# Substitutions at the interface of a TusB minibinder

Our target is the sulfurtransferase complex subunit TusB from Aliagarivorans, and the binder is a minibinder of 93 residues.

Target sequence: MLHILRHGAGSQQFAECLSALSGDDLLLLIEDGVYASNGFNEQISELDQQQRLYVLSADLDARGLKNGIGQCLDFAGWVRLLESTPSNLTW

Starting binder sequence: SSPEEALEALLEAIENAGGDPNDVIKRLAGESPKAKKKFKAFLMMLGFVFERHPEAKKVVAKEAIKLLKEEKNFEKVIDKLLNVLDDFVKKNQ

Every structure and every change in binding discussed here was computed; none was measured at the bench.

## F48Y/R52F

The first candidate changed two helix 3 residues of the starting design, F48Y and R52F. With both introduced, binding to the target was predicted to weaken by a large margin, so the starting design remained the current lead. F48 had sat against the target's I30, W78 and T90, while R52 formed salt bridges with E31 and D59. Y48 kept I30 and W78 and gained a hydrogen bond to D59, but F52 merely rested on E31. Losing the positive charge beside two acids probably hurt, though the pair was never separated.

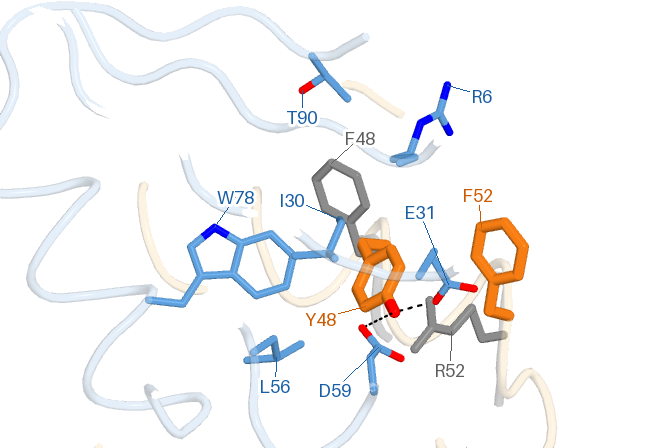
Close-up of F48Y/R52F, with the old side chains gray, the new ones orange and target residues including I30, E31, D59 and W78 blue. Each close-up shows one of several predicted models, with close polar atoms joined by dashes; the description keeps to bonds found in a majority of the models.

## F42L/L82M

Next came F42L in helix 3 together with L82M in helix 5. The model suggested that the pair left affinity for the target far lower than before, and the lead was unchanged. In the lead, F42 only grazed the target's V79, whereas L82 was buried against F75, A76 and V79. The candidate's interface was not predicted clearly enough to compare contacts, so they can't explain the drop. All we can say is that two hydrophobic swaps, made together, were costly.

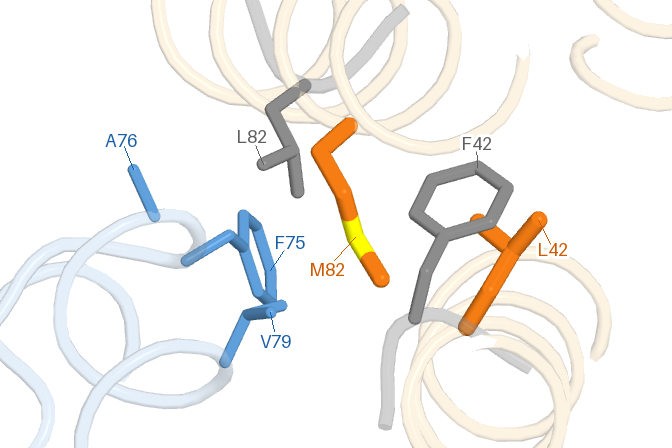
Close-up of L82M and F42L, with target residues F75, A76 and V79.

## V89W

This candidate carried one substitution, V89W, in helix 5. The predicted outcome was a large loss of binding, and the lead stayed in place. V89 had touched the target's F75. W89 kept that contact, added A58, and made a hydrogen bond to the backbone of A58. On paper that is more interaction, so the contact list doesn't explain the loss. One possible reading is that a side chain as bulky as tryptophan fitted poorly where a small valine had been.

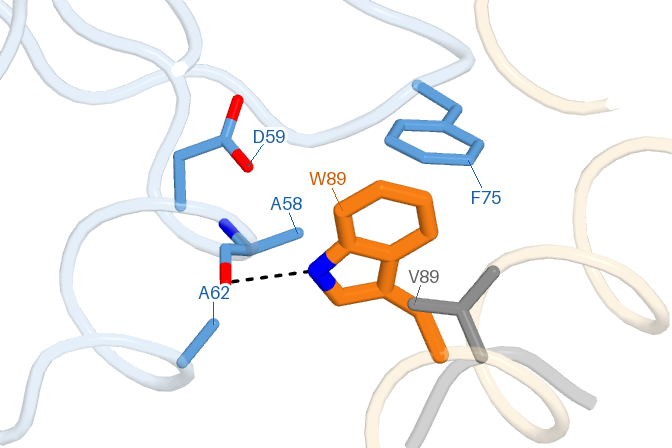
Close-up of V89W, with target residues A58, D59, A62 and F75.

## M45Y/D86E

Here M45Y in helix 3 was paired with D86E in helix 5. This variant was predicted to lose a great deal of affinity, and it wasn't carried forward. M45 had filled a hydrophobic patch made by the target's F75, W78 and V79. D86 lay against F75, with its negative charge uncomfortably near the target's D74. No reliable placement came out for either new side chain. Glutamate would have kept the unfavorable charge, but we can't divide the loss between the two changes.

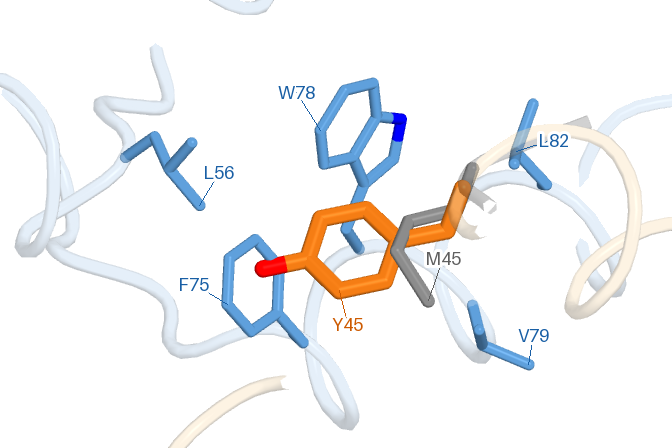
Close-up of M45Y, with the variant laid onto the earlier design's pose and target residues including F75, W78 and V79 drawn.

## A41P/R52D

Both substitutions in this candidate, A41P and R52D, fell in helix 3. It was predicted to be a looser binder than the current lead, by a plain margin, and the lead held. P41 still met the target's L82 and E83, as A41 had. At position 52, however, a salt bridge with E31 and D59 gave way to an aspartate facing those same two acids. That reversal of charge is a likely contributor. The binder's K37 also lost its hydrogen bond to the backbone of E83.

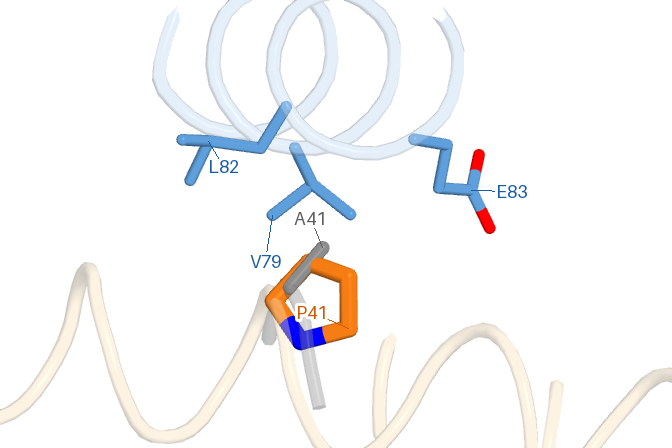
Close-up of A41P, with target residues V79, L82 and E83.

## A41G/D86N

We then looked at A41G in helix 3 with D86N in helix 5. If both were made, the binder was expected to bind the target far worse, and the lead stayed put. N86 looked favorable by itself: it still touched F75 and gained a hydrogen bond to that residue's backbone. G41, by contrast, made only fleeting contact with the target's V79 and L82. Losing alanine's small hydrophobic side chain may have mattered, but this candidate alone couldn't assign the blame.

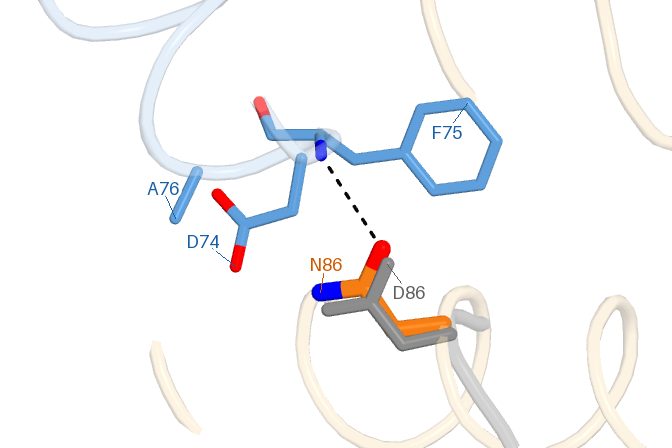
Close-up of D86N, with target residues D74, F75 and A76.

## A41M/R52Y

The same helix 3 pair of positions returned as A41M and R52Y. With these introduced, binding was predicted to weaken, and the candidate was set aside. M41 covered the target's L82 and E83 just as alanine had. Y52 stayed against E31 but could not replace arginine's salt bridges to E31 and D59, a plausible source of the loss. A new salt bridge between the binder's E51 and the target's R6 evidently didn't compensate in the model.

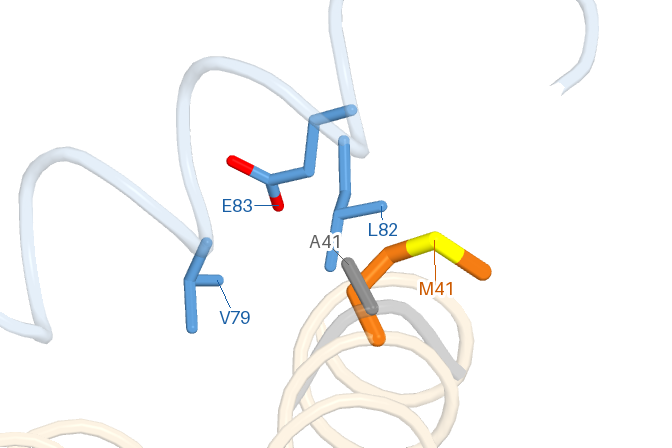
Close-up of A41M, with target residues V79, L82 and E83.

## K34H

K34H was a single substitution toward the start of helix 3. The model suggested that it left affinity for the target about where it was, so the lead was retained. Lysine and histidine alike made only marginal contact with the target's E83. A side chain with so little to do at the interface can probably be exchanged at little cost.

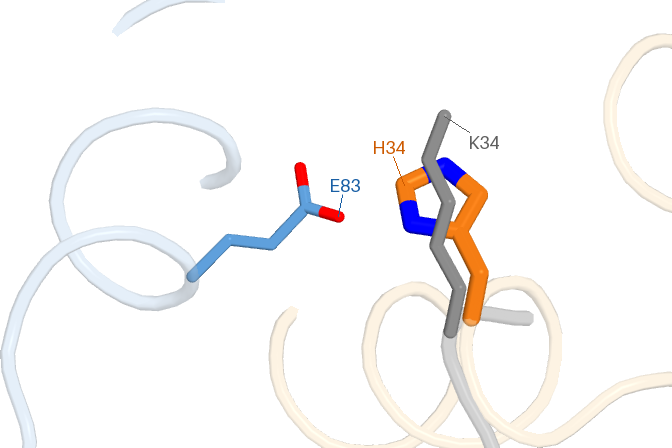
Close-up of K34H, with target residue E83.

## K37P

One helical turn further along helix 3 from K34, K37P was tested alone. The predicted outcome was a plain loss of binding to the target, and the lead didn't change. K37 had rested on the target's E83 and made a hydrogen bond to its backbone. P37 hardly met E83 at all. Proline has no side chain group that could replace lysine's hydrogen bond, which probably accounts for part of the loss.

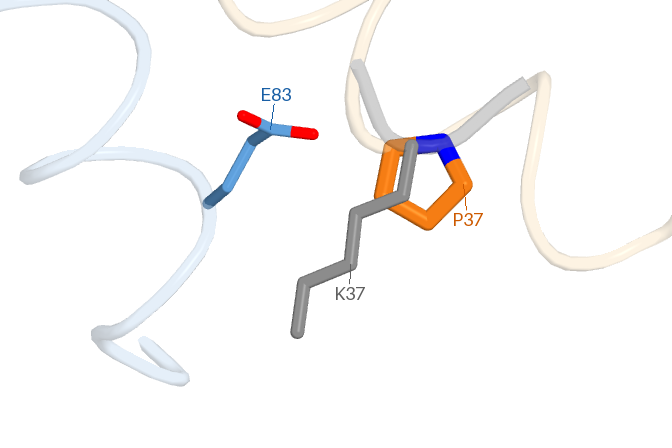
Close-up of K37P, with target residue E83.

## D86N/F88Y

D86N came back, this time with F88Y, both in helix 5. This candidate was predicted to bind more tightly than the current lead, and it became the new lead. Where D86 had put a negative charge near the target's D74, N86 made hydrogen bonds to D74 and to the backbone of F75. Removing the repulsion between like charges is a sensible explanation. Position 88 had no steady contact with the target before or after, so any part played by F88Y remains unknown.

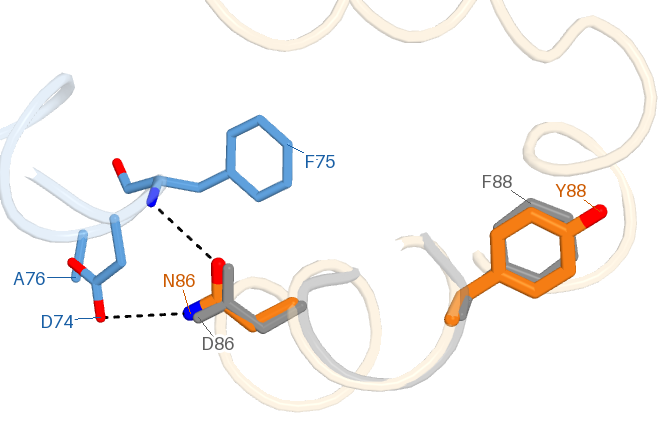
Close-up of D86N and F88Y, with target residues D74, F75 and A76.

## M45V/F48M

Working from that lead, the next candidate combined two helix 3 changes, M45V and F48M. The variant was predicted to gain affinity, and it took over as the current lead. V45 kept all three of M45's partners on the target, F75, W78 and V79. M48 kept I30 and W78 but gave up F48's contacts with R6 and T90. The smaller V45 may have suited the hydrophobic patch better, but the pair had yet to be separated.

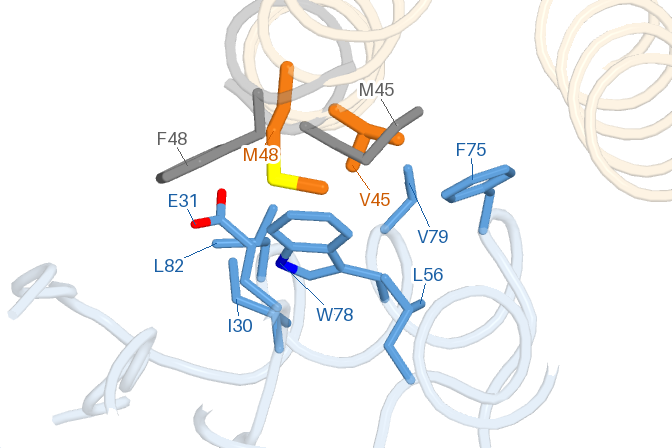
Close-up of F48M and M45V, with target residues including I30, F75, W78 and V79.

## V49W/N86L

V49W in helix 3 was joined by N86L in helix 5. If both were made, the binder was expected to bind far worse, and the lead was kept. V49 had touched the target's F75, and N86 had held its hydrogen bonds to D74 and the backbone of F75. The new interface wasn't resolved with any confidence. Leucine can't make those side-chain hydrogen bonds, which could be part of the answer, but tryptophan's share is unknown.

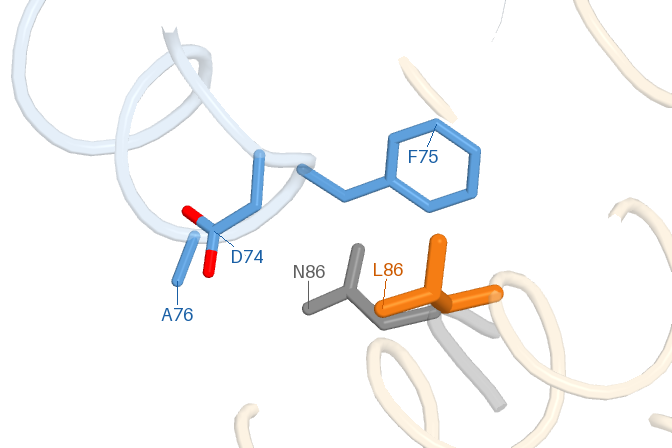
Close-up of N86L, with target residues D74, F75 and A76.

## K37T/A41I

This helix 3 candidate paired K37T with A41I. Once both were introduced, binding was predicted to weaken by a large margin, so the lead remained. T37 lost lysine's steady contact with the target's E83, including the hydrogen bond to its backbone. I41 actually touched more, reaching V79, L82 and E83, yet the neighboring M44 lost its contacts with L82 and N88. The missing lysine interaction is one likely cause, and the bulkier residue at 41 may be another.

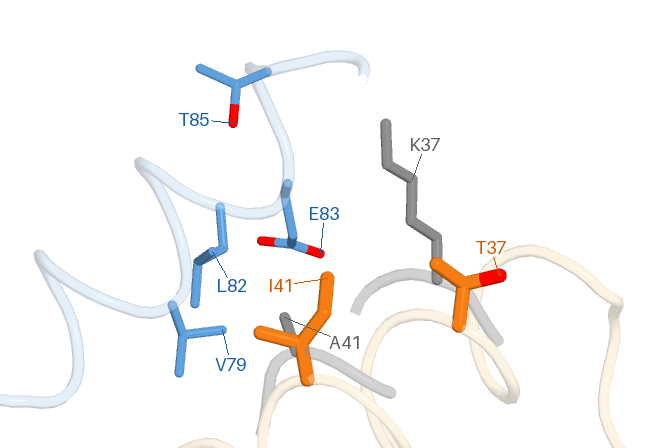
Close-up of A41I and K37T, with target residues V79, L82, E83 and T85.

## V45E

V45E stood alone, in the middle of helix 3. The model suggested that it left affinity for the target much lower than before, and the lead was unaffected. V45 had nestled against the target's F75, W78 and V79. The position of E45 couldn't be predicted with confidence, but the chemistry offers a reasonable inference: a charged carboxylate is poorly suited to a hydrophobic patch.

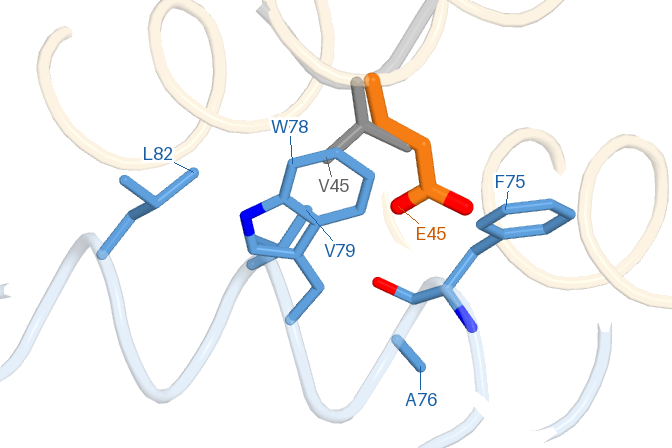
Close-up of V45E, with the variant laid onto the earlier design's pose and target residues including F75, W78 and V79 drawn.

## K34Q/Q93I

The next candidate changed K34Q in helix 3 and Q93I in the loop at the chain's end. The predicted outcome was no real change in binding, and the lead was retained. Q34 lost even the marginal contact with the target's E83. Q93 had made hydrogen bonds to the backbones of A58 and A62, whereas I93 simply lay against D61 and A62. Both positions appear tolerant, unless two opposite effects happened to cancel.

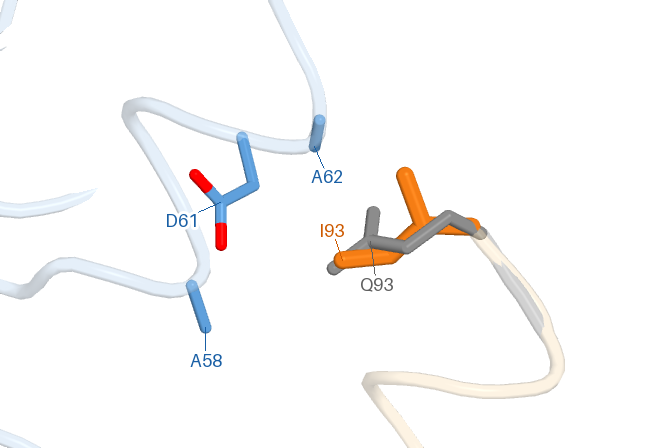
Close-up of Q93I, with target residues A58, D61 and A62.

## R52Y/V89W

Two substitutions seen earlier, R52Y in helix 3 and V89W in helix 5, were now combined. This variant was predicted to lose affinity, and it wasn't carried forward. Y52 found a hydrogen bond to the target's R63 but lost arginine's salt bridge with E31 and D59. W89 again reached A58 and F75. The lost charge pairing probably weighed against the candidate. N86 also let go of D74, although F75 remained within its reach.

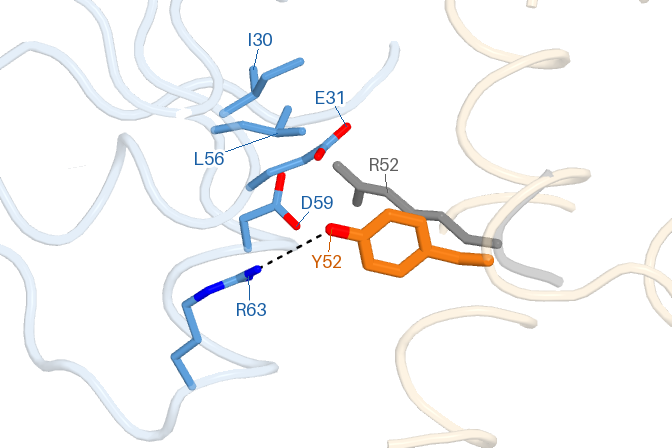
Close-up of R52Y, with target residues including E31, D59 and R63.

## K38E/A41S

Back in helix 3, K38E was combined with A41S. The candidate was predicted to be a far looser binder than the current lead, which stayed as it was. K38 had rested on the target's E83. E38 occupied the same place but set negative charge against negative charge, a likely penalty. S41 held on to L82 and lost V79, so the more polar side chain may have contributed too.

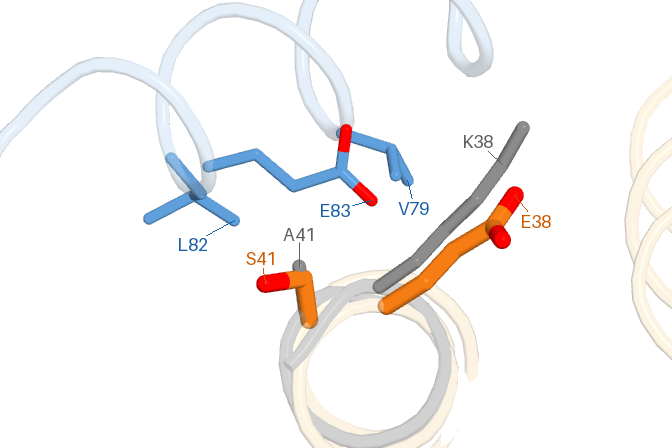
Close-up of A41S and K38E, with target residues V79, L82 and E83.

## K34L/K38T

This candidate joined K34L and K38T, again in helix 3. If both were made, the binder was expected to bind worse, and the lead held. L34 had no steady contact with the target. T38 stayed against E83 and even formed a hydrogen bond to it, but that evidently didn't offset the change. The pair removed two positive charges from the neighborhood of an acid, which may explain the loss.

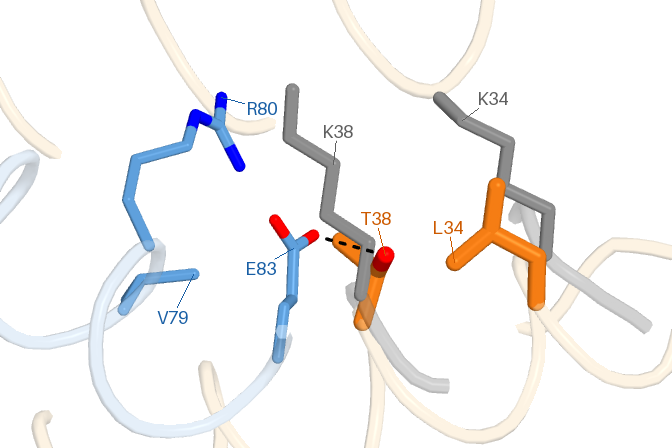
Close-up of K38T and K34L, with target residues V79, R80 and E83.

## M48F

M48F returned helix 3's position 48 to the phenylalanine of the starting design, now with V45 beside it. Introducing it was predicted to improve binding to the target, and the candidate became the lead. M48 had touched I30 and W78. F48 kept both and added E31, L56 and F75. A larger, aromatic side chain probably covered this mostly hydrophobic surface more fully.

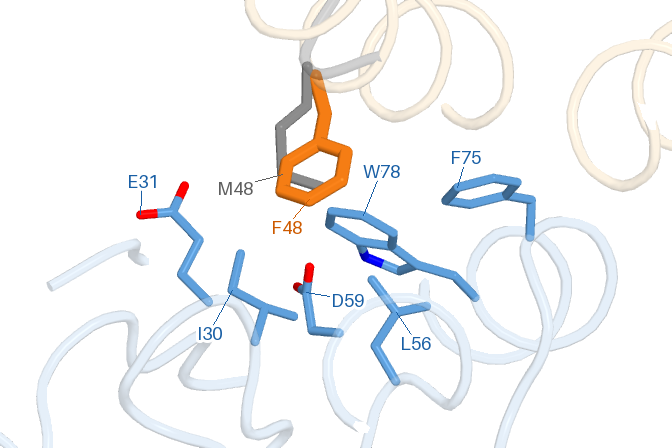
Close-up of M48F, with target residues including I30, E31, L56, F75 and W78.

## The best design

M48F completed the best design of the series, which was predicted to bind far better than the starting binder. It differs from the start at three positions: M45V, D86N and F88Y.

Final binder sequence: SSPEEALEALLEAIENAGGDPNDVIKRLAGESPKAKKKFKAFLMVLGFVFERHPEAKKVVAKEAIKLLKEEKNFEKVIDKLLNVLNDYVKKNQ

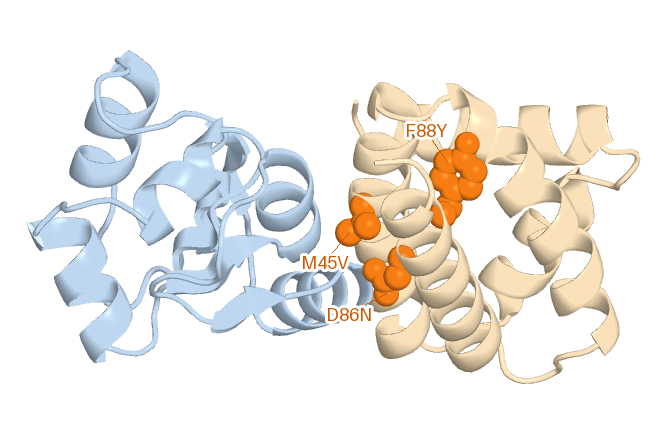
The whole final complex, with the target pale blue, the binder pale orange and the side chains that differ from the start shown as orange spheres.

## What this target wants from a binder

The predictions favor a hydrophobic core on helix 3 facing the target's F75, W78 and V79. Valine did best at position 45. The final design is the D86N/F88Y lead plus M45V alone, and both steps between them were predicted gains. Glutamate there was strongly disfavored, and tyrosine failed alongside D86E. Position 48 favors phenylalanine, which reaches I30, L56 and W78; tyrosine did poorly, but only together with R52F.

Around that core, charge matters. The predictions favor arginine at 52, facing E31 and D59, and lysines at 37 and 38, near E83. Every replacement at these positions scored worse, although only K37P was tested alone. Acids facing these target acids are best avoided. K34, at the margin, tolerated histidine.

Position 41 seems to want a small alanine: glycine, serine, proline, methionine and isoleucine all accompanied losses, though never alone. On helix 5, asparagine at 86 suits D74 and the backbone of F75, with the caveat that its gain came with F88Y. Valine at 89 is favored over tryptophan. L82 and V49 are best left alone for now, since their changes were tested only in losing pairs. The loop residue Q93 looks open to change.

The broader lesson is that more contacts didn't always mean better predicted binding. What the predictions favor here is side chains matched to their surroundings in size, polarity and charge.